The starting design is a nanobody modelled against a PaaI family thioesterase from Bacillales, where it lies across several β-strands and an adjoining loop.

Target sequence: MKTDTDYLDWLKDHFESSPYWKTLGISFHSLEKGDVCVKLVVTEKVKNINNTLHGGAIVSLLDVAISSTLRSLQPELVTTVSLTTNFINPAKLGKTVYATANVVSSKSRIQYVESEVLDEDGLIIANAVGVFSLIKKKD

Starting nanobody, numbered sequentially along its chain: DVQLVESGGGVVQPGGSLRLSCVASGYKSILYIMGWYRQAPGKEREKVAHIMSAGWTNYADSAKGRFTISRDESKNTVYLQMNSLRPEDTAAYYCRANDLVTGDVYWGQGTLVTVSS

This is the structural model for those sequences.
Amino acid sequence: MKTDTDYLDWLKDHFESSPYWKTLGISFHSLEKGDVCVKLVVTEKVKNINNTLHGGAIVSLLDVAISSTLRSLQPELVTTVSLTTNFINPAKLGKTVYATANVVSSKSRIQYVESEVLDEDGLIIANAVGVFSLIKKKD
Amino acid sequence: DVQLVESGGGVVQPGGSLRLSCVASGYKSILYIMGWYRQAPGKEREKVAHIMSAGWTNYADSAKGRFTISRDESKNTVYLQMNSLRPEDTAAYYCRANDLVTGDVYWGQGTLVTVSS
Repeated sequence: MKTDTDYLDWLKDHFESSPYWKTLGISFHSLEKGDVCVKLVVTEKVKNINNTLHGGAIVSLLDVAISSTLRSLQPELVTTVSLTTNFINPAKLGKTVYATANVVSSKSRIQYVESEVLDEDGLIIANAVGVFSLIKKKD
Repeated sequence: DVQLVESGGGVVQPGGSLRLSCVASGYKSILYIMGWYRQAPGKEREKVAHIMSAGWTNYADSAKGRFTISRDESKNTVYLQMNSLRPEDTAAYYCRANDLVTGDVYWGQGTLVTVSS
């Protein structure tokens, strides 16, 4: 990529076109280098049996907020090593939820990260701490 | 319209301290990240610190151990306590905030910090 703007435009399309993001209905709310917000609407596809956002979808949103934040900072591929999640409040069917992430510390390839999910009113739905690894490109 | 008003800048000797404040008003939803950036003459604007709505903080390497970001209980005011100031900290300091629902980013007008003997 020739510029940060060109790379971020490519990154947006790359993630939003992926089957998993499409399946869950995840999209970028905003995307800047190091400052990423992803969103998801609680639809019938992602609800649990109690008509709130499925815990698996919450974890997915936390994970992609972290991975897309790391990818906005540098081009290396990333892989999840651990993600410890606290589920705090339910997100009801029809609500939009937003996820952001923060890089706490970086030691070589190892990234110590945190993430949170909020609803439209700023109510905390979940948070997480995690360890992600940057992966060398084969070429 | 969202307004971010910074205060607390000034001239201080090396080793001194300053406390910056940023008061936000007019926002439509929640300012889920608030933080401080700075720009020295001839340099690009760089992040100093931010605080997320959960209270989690992030610091640039240059700020770690010397600066502390905090946010008041009402969530409309963010502070930057700057200790052990160095001449390299001389810059215009800008408050930044992100509105959750609109996705908009807002900037204050800046407050000048000068560290010199």

All structures here are computed, and the effect of each change is inferred from the predicted interface rather than measured.

In the binder's CDR1, Ile30 rests on target Asp121, and Tyr32 on target Cys37 and Thr100. In CDR2, Met52 and Trp56 cover the strands, while Ser53, Thr57 and Asn58 supply hydrogen bonds. CDR3 binds target His29 through its backbone, sets Leu100 against target Tyr98 and Leu118, and presents Arg96 and Asn98 to target Asp35.

## Trial 1: Arg96Tyr and Gly103Tyr

Tyrosines replace Arg96, which forms salt bridges with target Glu32 and Asp35, and Gly103, whose backbone hydrogen-bonds to target His29. The variant is predicted to bind much more weakly, and it cannot be placed reliably on the target. Lost charge pairing may contribute, but the effects of the two changes cannot be separated.

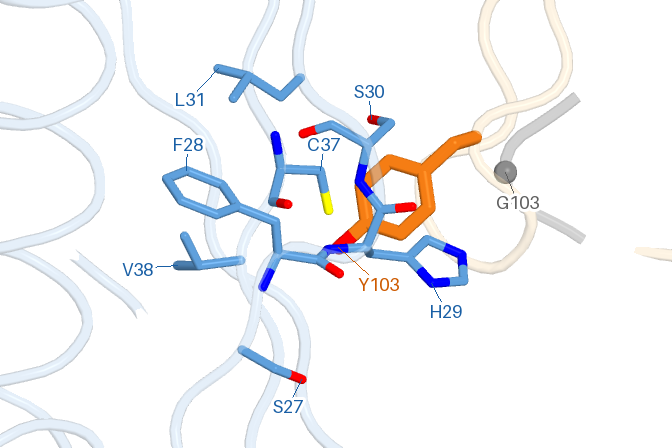
Gly103Tyr is laid onto the earlier pose near target His29 and Ser30, with the old residue gray, the new one orange and target residues blue. In every panel, a dashed line is a polar contact in that particular model; only those that persist from model to model count as bonds in the text.

## Trial 2: Leu100Gln

Leu100, lying against target Tyr98 and Leu118, becomes glutamine. A much weaker binder is expected, with no dependable pose. Glutamine is similar in size, so the likely problem is a polar amide on a surface suited to hydrocarbon. The starting sequence remains the working design.

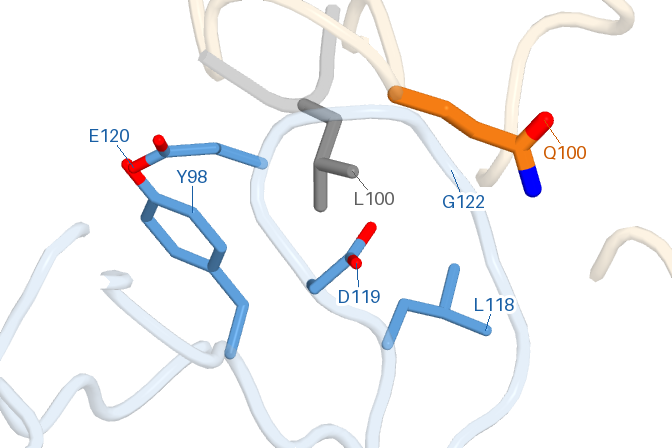
Leu100Gln is shown beside target Tyr98, Leu118 and Glu120.

## Trial 3: Ser53Tyr

Ser53 in CDR2, which hydrogen-bonds to target Glu116, gives way to tyrosine. This variant is predicted to bind much more tightly and becomes the working design.

Tyr53 bonds to Glu116 through its backbone and reaches target Leu118 and Gly122. Nearby, binder Trp56 gains contact with target Ala128 and Val129. The ring probably helps by covering nonpolar surface beyond the reach of serine, with a polar link to the strand still in place.

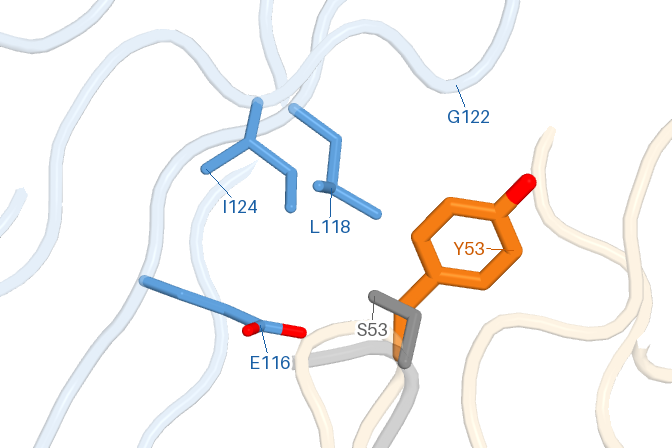
Ser53Tyr appears with target Glu116, Leu118, Gly122 and Ile124.

## Trial 4: Tyr53Asn and Trp56Asn

Asparagine replaces both the new Tyr53, on target Leu118 and Gly122, and Trp56, which spans target Glu114, Ser115 and Asn127 through Val129. Predicted binding is far weaker, and the nanobody's placement becomes uncertain. Small amides presumably cannot replace the broad surfaces of the rings, though either loss could dominate.

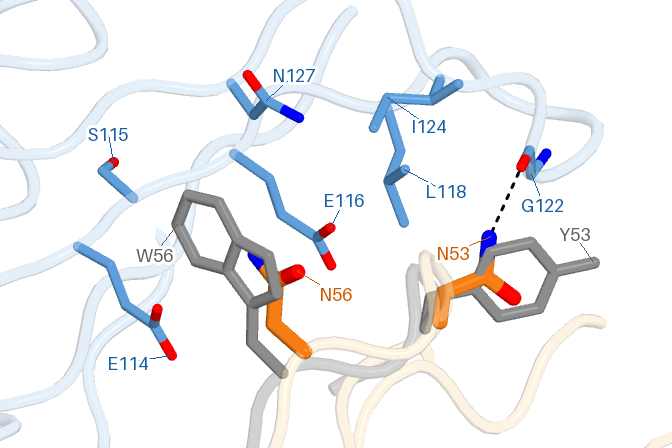
Tyr53Asn and Trp56Asn are drawn with target Glu114, Glu116, Leu118 and Asn127.

## Trial 5: Tyr32Gly

Tyr32 in CDR1, now touching target Thr100, is cut back to glycine. The result is expected to be a much weaker binder and has no trustworthy pose. Glycine removes the packing surface and frees the backbone, so a modest contact may understate how much this residue supports the loop.

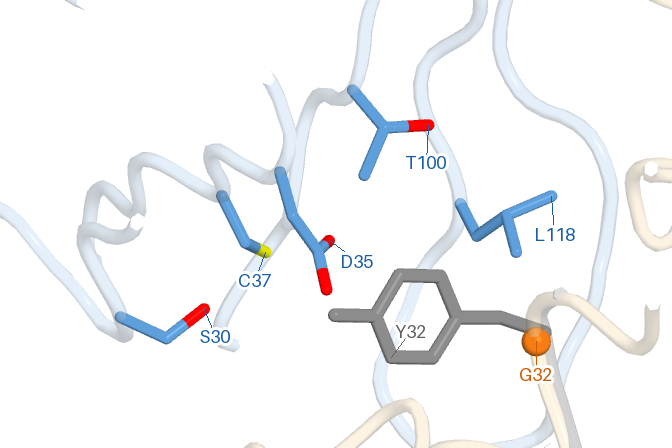
Tyr32Gly is overlaid on the earlier pose near target Cys37 and Thr100.

## Trial 6: Leu100Tyr

Tyrosine takes the place of Leu100, which in the working design meets target Tyr98, Leu118 and Glu120. The nanobody is predicted to bind far more weakly, with no reliable contacts to inspect. Together with the glutamine result, this suggests a site that selects for leucine's shape as well as its nonpolar character.

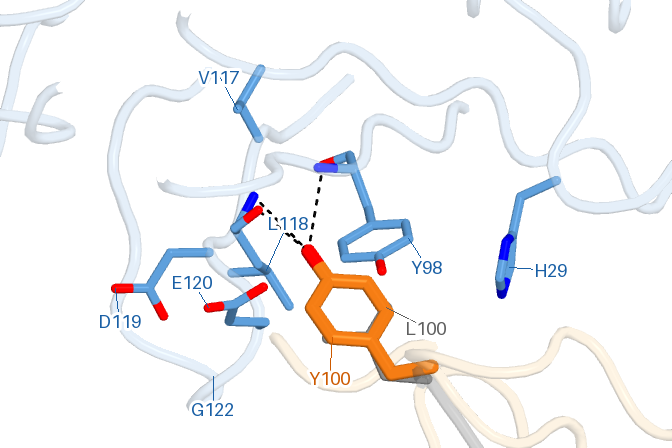
Leu100Tyr is seen among target His29, Tyr98, Leu118 and Glu120.

## Trial 7: Tyr53Phe, Ala54Leu, Leu100Thr and Thr102Asn

In CDR2, Tyr53 and Ala54, both bonded through the backbone to target Glu116, become phenylalanine and leucine. In CDR3, threonine replaces Leu100 on target Tyr98 and Leu118, and asparagine replaces Thr102, which grazes target His29. The combination is expected to be a far weaker binder, and its pose is unresolved. Earlier trials make the loss of Leu100 a plausible cause, but it is not isolated here.

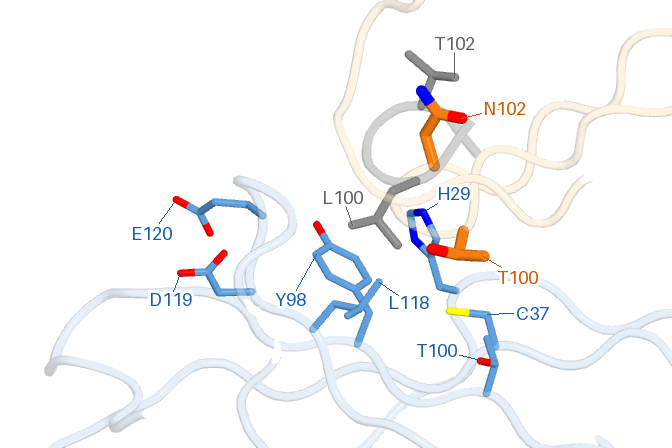
Leu100Thr and Thr102Asn are laid onto the earlier pose beside target His29, Tyr98 and Leu118.

## Trial 8: Gly103Ile

Gly103, now only brushing target His29, becomes isoleucine. Binding is predicted to be much weaker, and no convincing arrangement emerges. So faint a contact does not explain the loss. One possibility is that isoleucine, which branches close to the backbone, disfavors the conformation CDR3 needs.

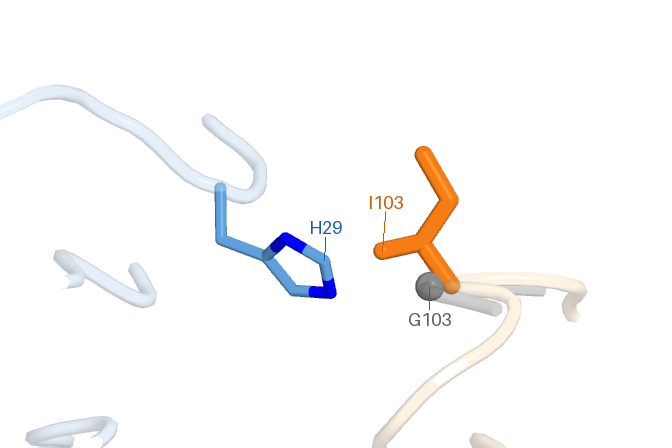
Gly103Ile is shown next to target His29.

## Trial 9: Tyr53Gln, Leu100Tyr, Val101Leu and Gly103Ala

Tyr53 and Leu100, which share target Leu118, become glutamine and tyrosine. Val101, against target Glu120, becomes leucine, and Gly103, near target His29, becomes alanine. This variant is predicted to bind much more weakly and lacks a settled pose. Leu100Tyr causes a large loss on its own, so little can be learned about its companions.

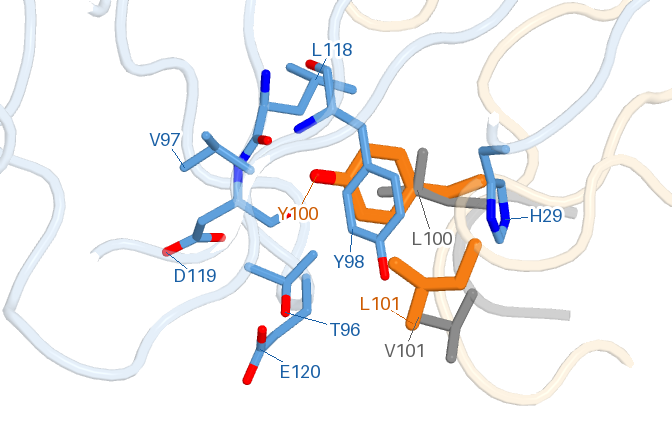
Leu100Tyr and Val101Leu are superimposed on the earlier pose near target Tyr98, Leu118 and Glu120.

## Trial 10: Asn58Pro and Gly103Arg

Proline replaces Asn58, which touches target Asn102 and hydrogen-bonds to the backbone of target Val103. Arginine replaces Gly103 at the edge of target His29. A far weaker binder is expected, with its position left uncertain. Proline lacks asparagine's hydrogen-bond donors and constrains the backbone, which could disturb the end of CDR2. This trial alone cannot apportion the loss.

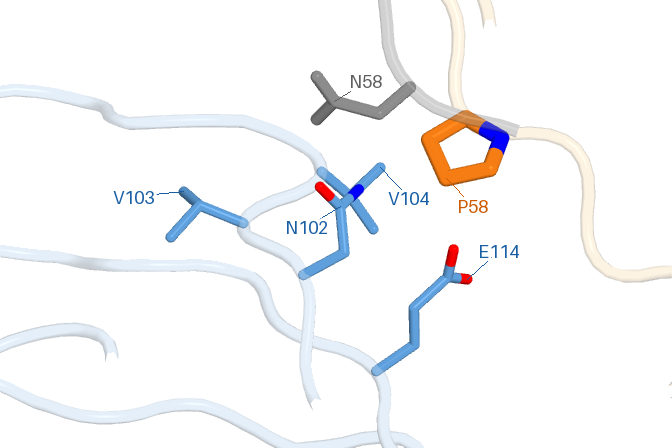
Asn58Pro is drawn beside target Asn102, Val103 and Val104.

## Trial 11: Tyr53Phe, Arg96Lys, Asn98Arg and Gly103Tyr

Tyr53, on target Leu118 and Gly122, loses its hydroxyl. Arg96, paired with target Glu32 and Asp35, becomes lysine, while Asn98, bonded to that same aspartate, becomes arginine. Gly103, skimming target His29, becomes tyrosine. The variant is predicted to bind more weakly and is set aside.

Its pose shifts. Arg98 takes over the salt bridges, Lys96 has no stable partner, and Tyr103 meets target His29 and hydrogen-bonds to target Ser30. In CDR2, Trp56 gains contacts, but Phe53 only grazes the target, His50 loses a hydrogen bond to target Asn102, and Met52 leaves target Asn102 and Glu116. The new contacts apparently do not make up for those lost.

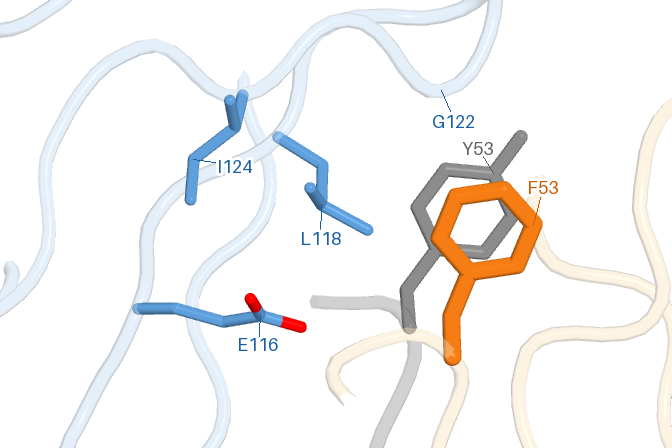
Tyr53Phe appears with target Glu116, Leu118, Gly122 and Ile124.

## Trial 12: Trp56Phe and Asn98Lys

Trp56, spread over the strands around target Glu114 and Asn127, shrinks to phenylalanine. Asn98, hydrogen-bonded to target Asp35, becomes lysine. The pair is expected to give a stronger binder, and both changes join Tyr53 in the working design.

Lys98 forms a salt bridge with Asp35 and a hydrogen bond with target Ser30. Phe56 retains Glu114 and Asn127 within a smaller footprint. Elsewhere, binder Ala54 gains target Ile124, and binder Asn58 no longer rests on target Asn102. The added charge pairing is an attractive explanation, although neither change is tested alone.

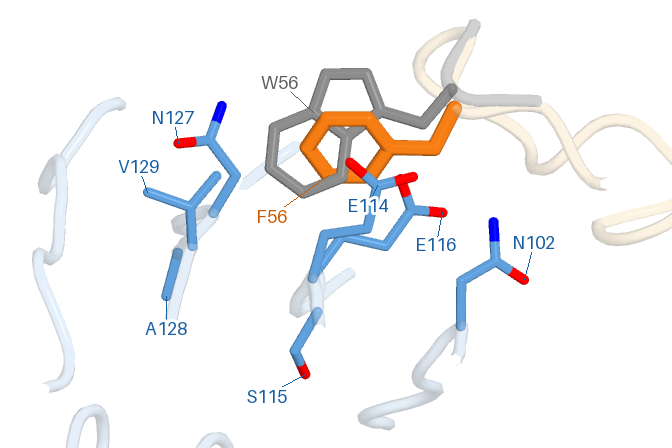
Trp56Phe is shown with target Glu114, Ser115, Asn127 and Val129.

## Trial 13: Ile30Leu and Leu100Pro

Ile30, now against target Gly122, becomes leucine. Proline replaces Leu100, which contacts target Tyr98 and Leu118 and bonds through its backbone to target His29. Much weaker binding is predicted, without a credible pose. Proline removes both the projecting side chain and the backbone NH, making it the likelier cause, though Ile30Leu may contribute.

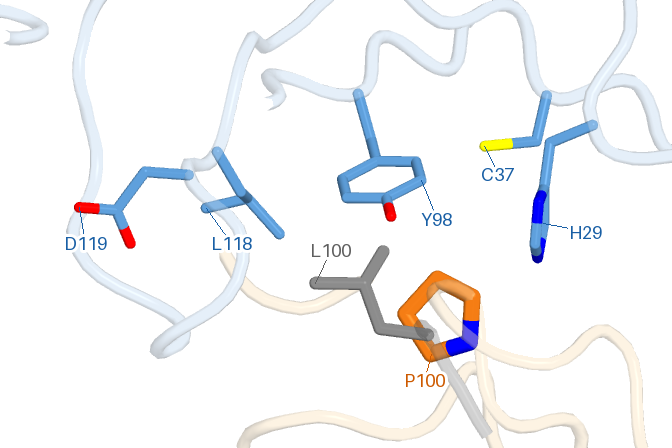
Leu100Pro is seen with target His29, Tyr98 and Leu118.

## Trial 14: Thr102Ser and Val105Thr

Serine replaces Thr102, in marginal contact with target His29, and threonine replaces Val105, which has no consistent partner on the target. Predicted binding is essentially unchanged, and the working design is kept. Ser102 still just reaches His29 and Thr105 makes no lasting contact, as seems reasonable for conservative changes at the periphery.

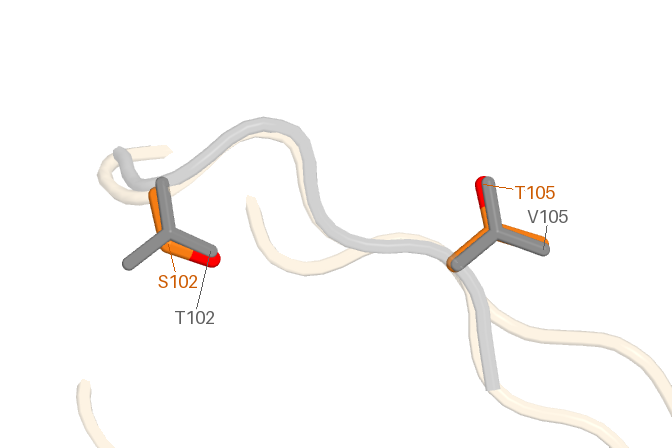
Thr102Ser and Val105Thr are shown with no target residue near enough to draw.

## Trial 15: Ile30Gln and Phe56Tyr

Ile30, on target Gly122, becomes glutamine, and Phe56, on target Glu114 and Asn127, gains a hydroxyl. The variant is expected to be a weaker binder. Both new residues keep the same partners, while binder Ala54 loses target Ile124. The contacts explain little, though placing more polar groups at the interface without new hydrogen bonds may carry a cost.

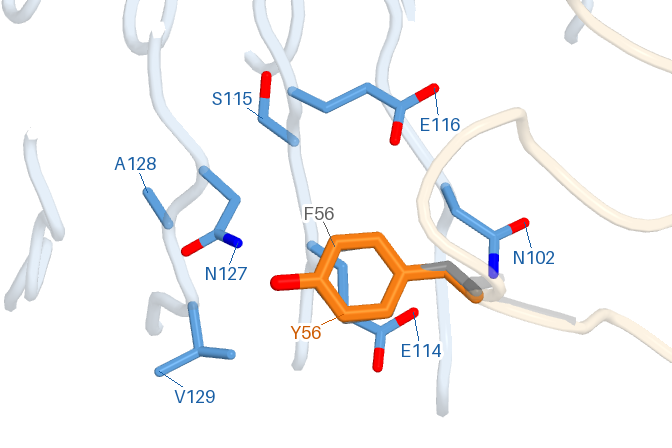
Phe56Tyr is drawn among target Glu114, Glu116, Asn127 and Val129.

## Trial 16: Ile30Val, Thr102Ser, Gly103Arg and Asp104Asn

Ile30, against target Gly122, shortens to valine. Thr102 and Gly103, both lightly touching target His29, become serine and arginine, and Asp104, without a regular target contact, becomes asparagine. The nanobody is predicted to bind more tightly, and all four changes enter the working design.

Arg103 lies along target His29 and Ser30 and hydrogen-bonds to the histidine's backbone. Val30 touches target Asp121 as well as Gly122, and Phe56 picks up target Ser115. Ser102 and Asn104 hold no steady contacts. Arginine, unbranched near the backbone, may fit where isoleucine does not, although the gain belongs to the whole set. Its acceptance here also points toward proline as the trouble in trial 10.

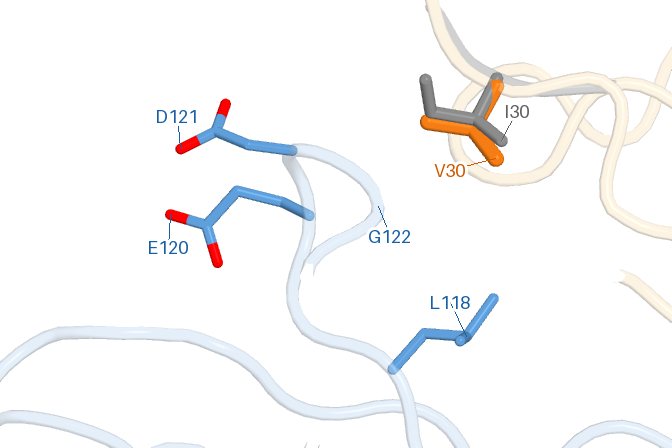
Ile30Val appears beside target Glu120, Asp121 and Gly122.

## Trial 17: Tyr32Met

Methionine replaces Tyr32 on target Thr100. Weaker binding is predicted, so tyrosine stays. Met32 reaches target Cys37 as well as Thr100, and Leu100 gains target Glu120, but Phe56 loses target Val129. Given the larger loss with glycine, a flexible chain seems to supply only part of the support that the ring provides.

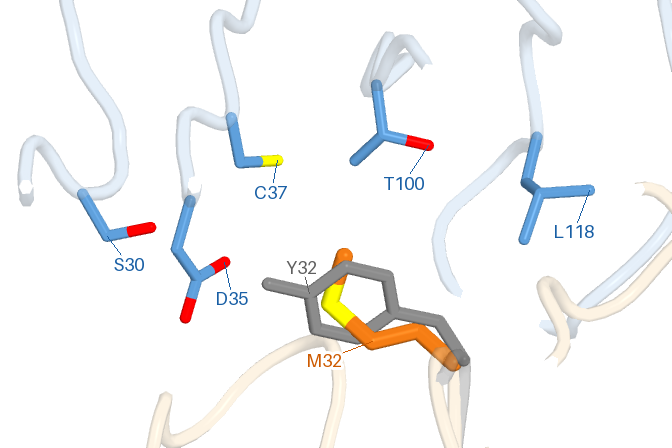
Tyr32Met is shown near target Asp35, Cys37 and Thr100.

## The resulting design

The best design comes from trial 16 and is predicted to bind much more tightly than the start, with a confidently modelled interface. It carries Ile30Val, Ser53Tyr, Trp56Phe, Asn98Lys, Thr102Ser, Gly103Arg and Asp104Asn.

Final sequence: DVQLVESGGGVVQPGGSLRLSCVASGYKSVLYIMGWYRQAPGKEREKVAHIMYAGFTNYADSAKGRFTISRDESKNTVYLQMNSLRPEDTAAYYCRAKDLVSRNVYWGQGTLVTVSS

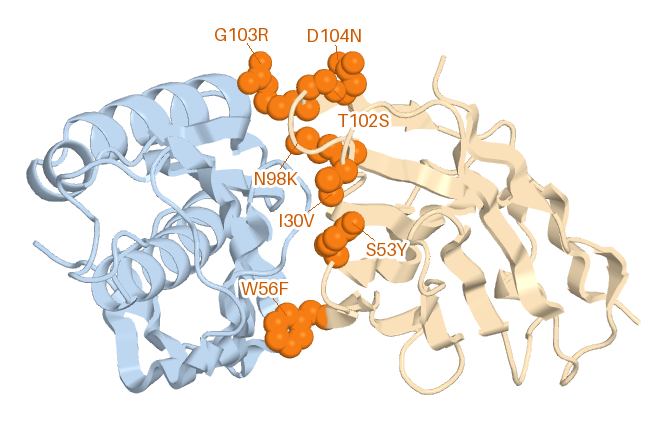
The whole final complex shows the target in pale blue and the binder in pale orange, with side chains that differ from the start as orange spheres.

The predictions favor a binder that covers the surface around target Leu118 with tyrosine at position 53 and leucine at 100. Ser53Tyr is the only gain traced to a single change, and every variant lacking Leu100 fares far worse. They also favor tyrosine at 32 over target Thr100, and phenylalanine or tryptophan at 56 over target Glu114 and Asn127.

Around this packing, the favored design uses His50, Thr57 and Asn58 to hydrogen-bond to the target strand at Asn102 and Val103. It offers Arg96 and Lys98 to target Asp35, Arg103 to target His29 and Ser30, and a small aliphatic residue at 30 to the target loop, though the evidence for these comes from combined changes. Binder positions 102 and 105 tolerate conservative replacements. The predictions argue against polar or aromatic residues at 100, removal of the ring at 32 and isoleucine at 103, and, less directly, against small polar residues at 53 and 56 or proline at 58 and 100.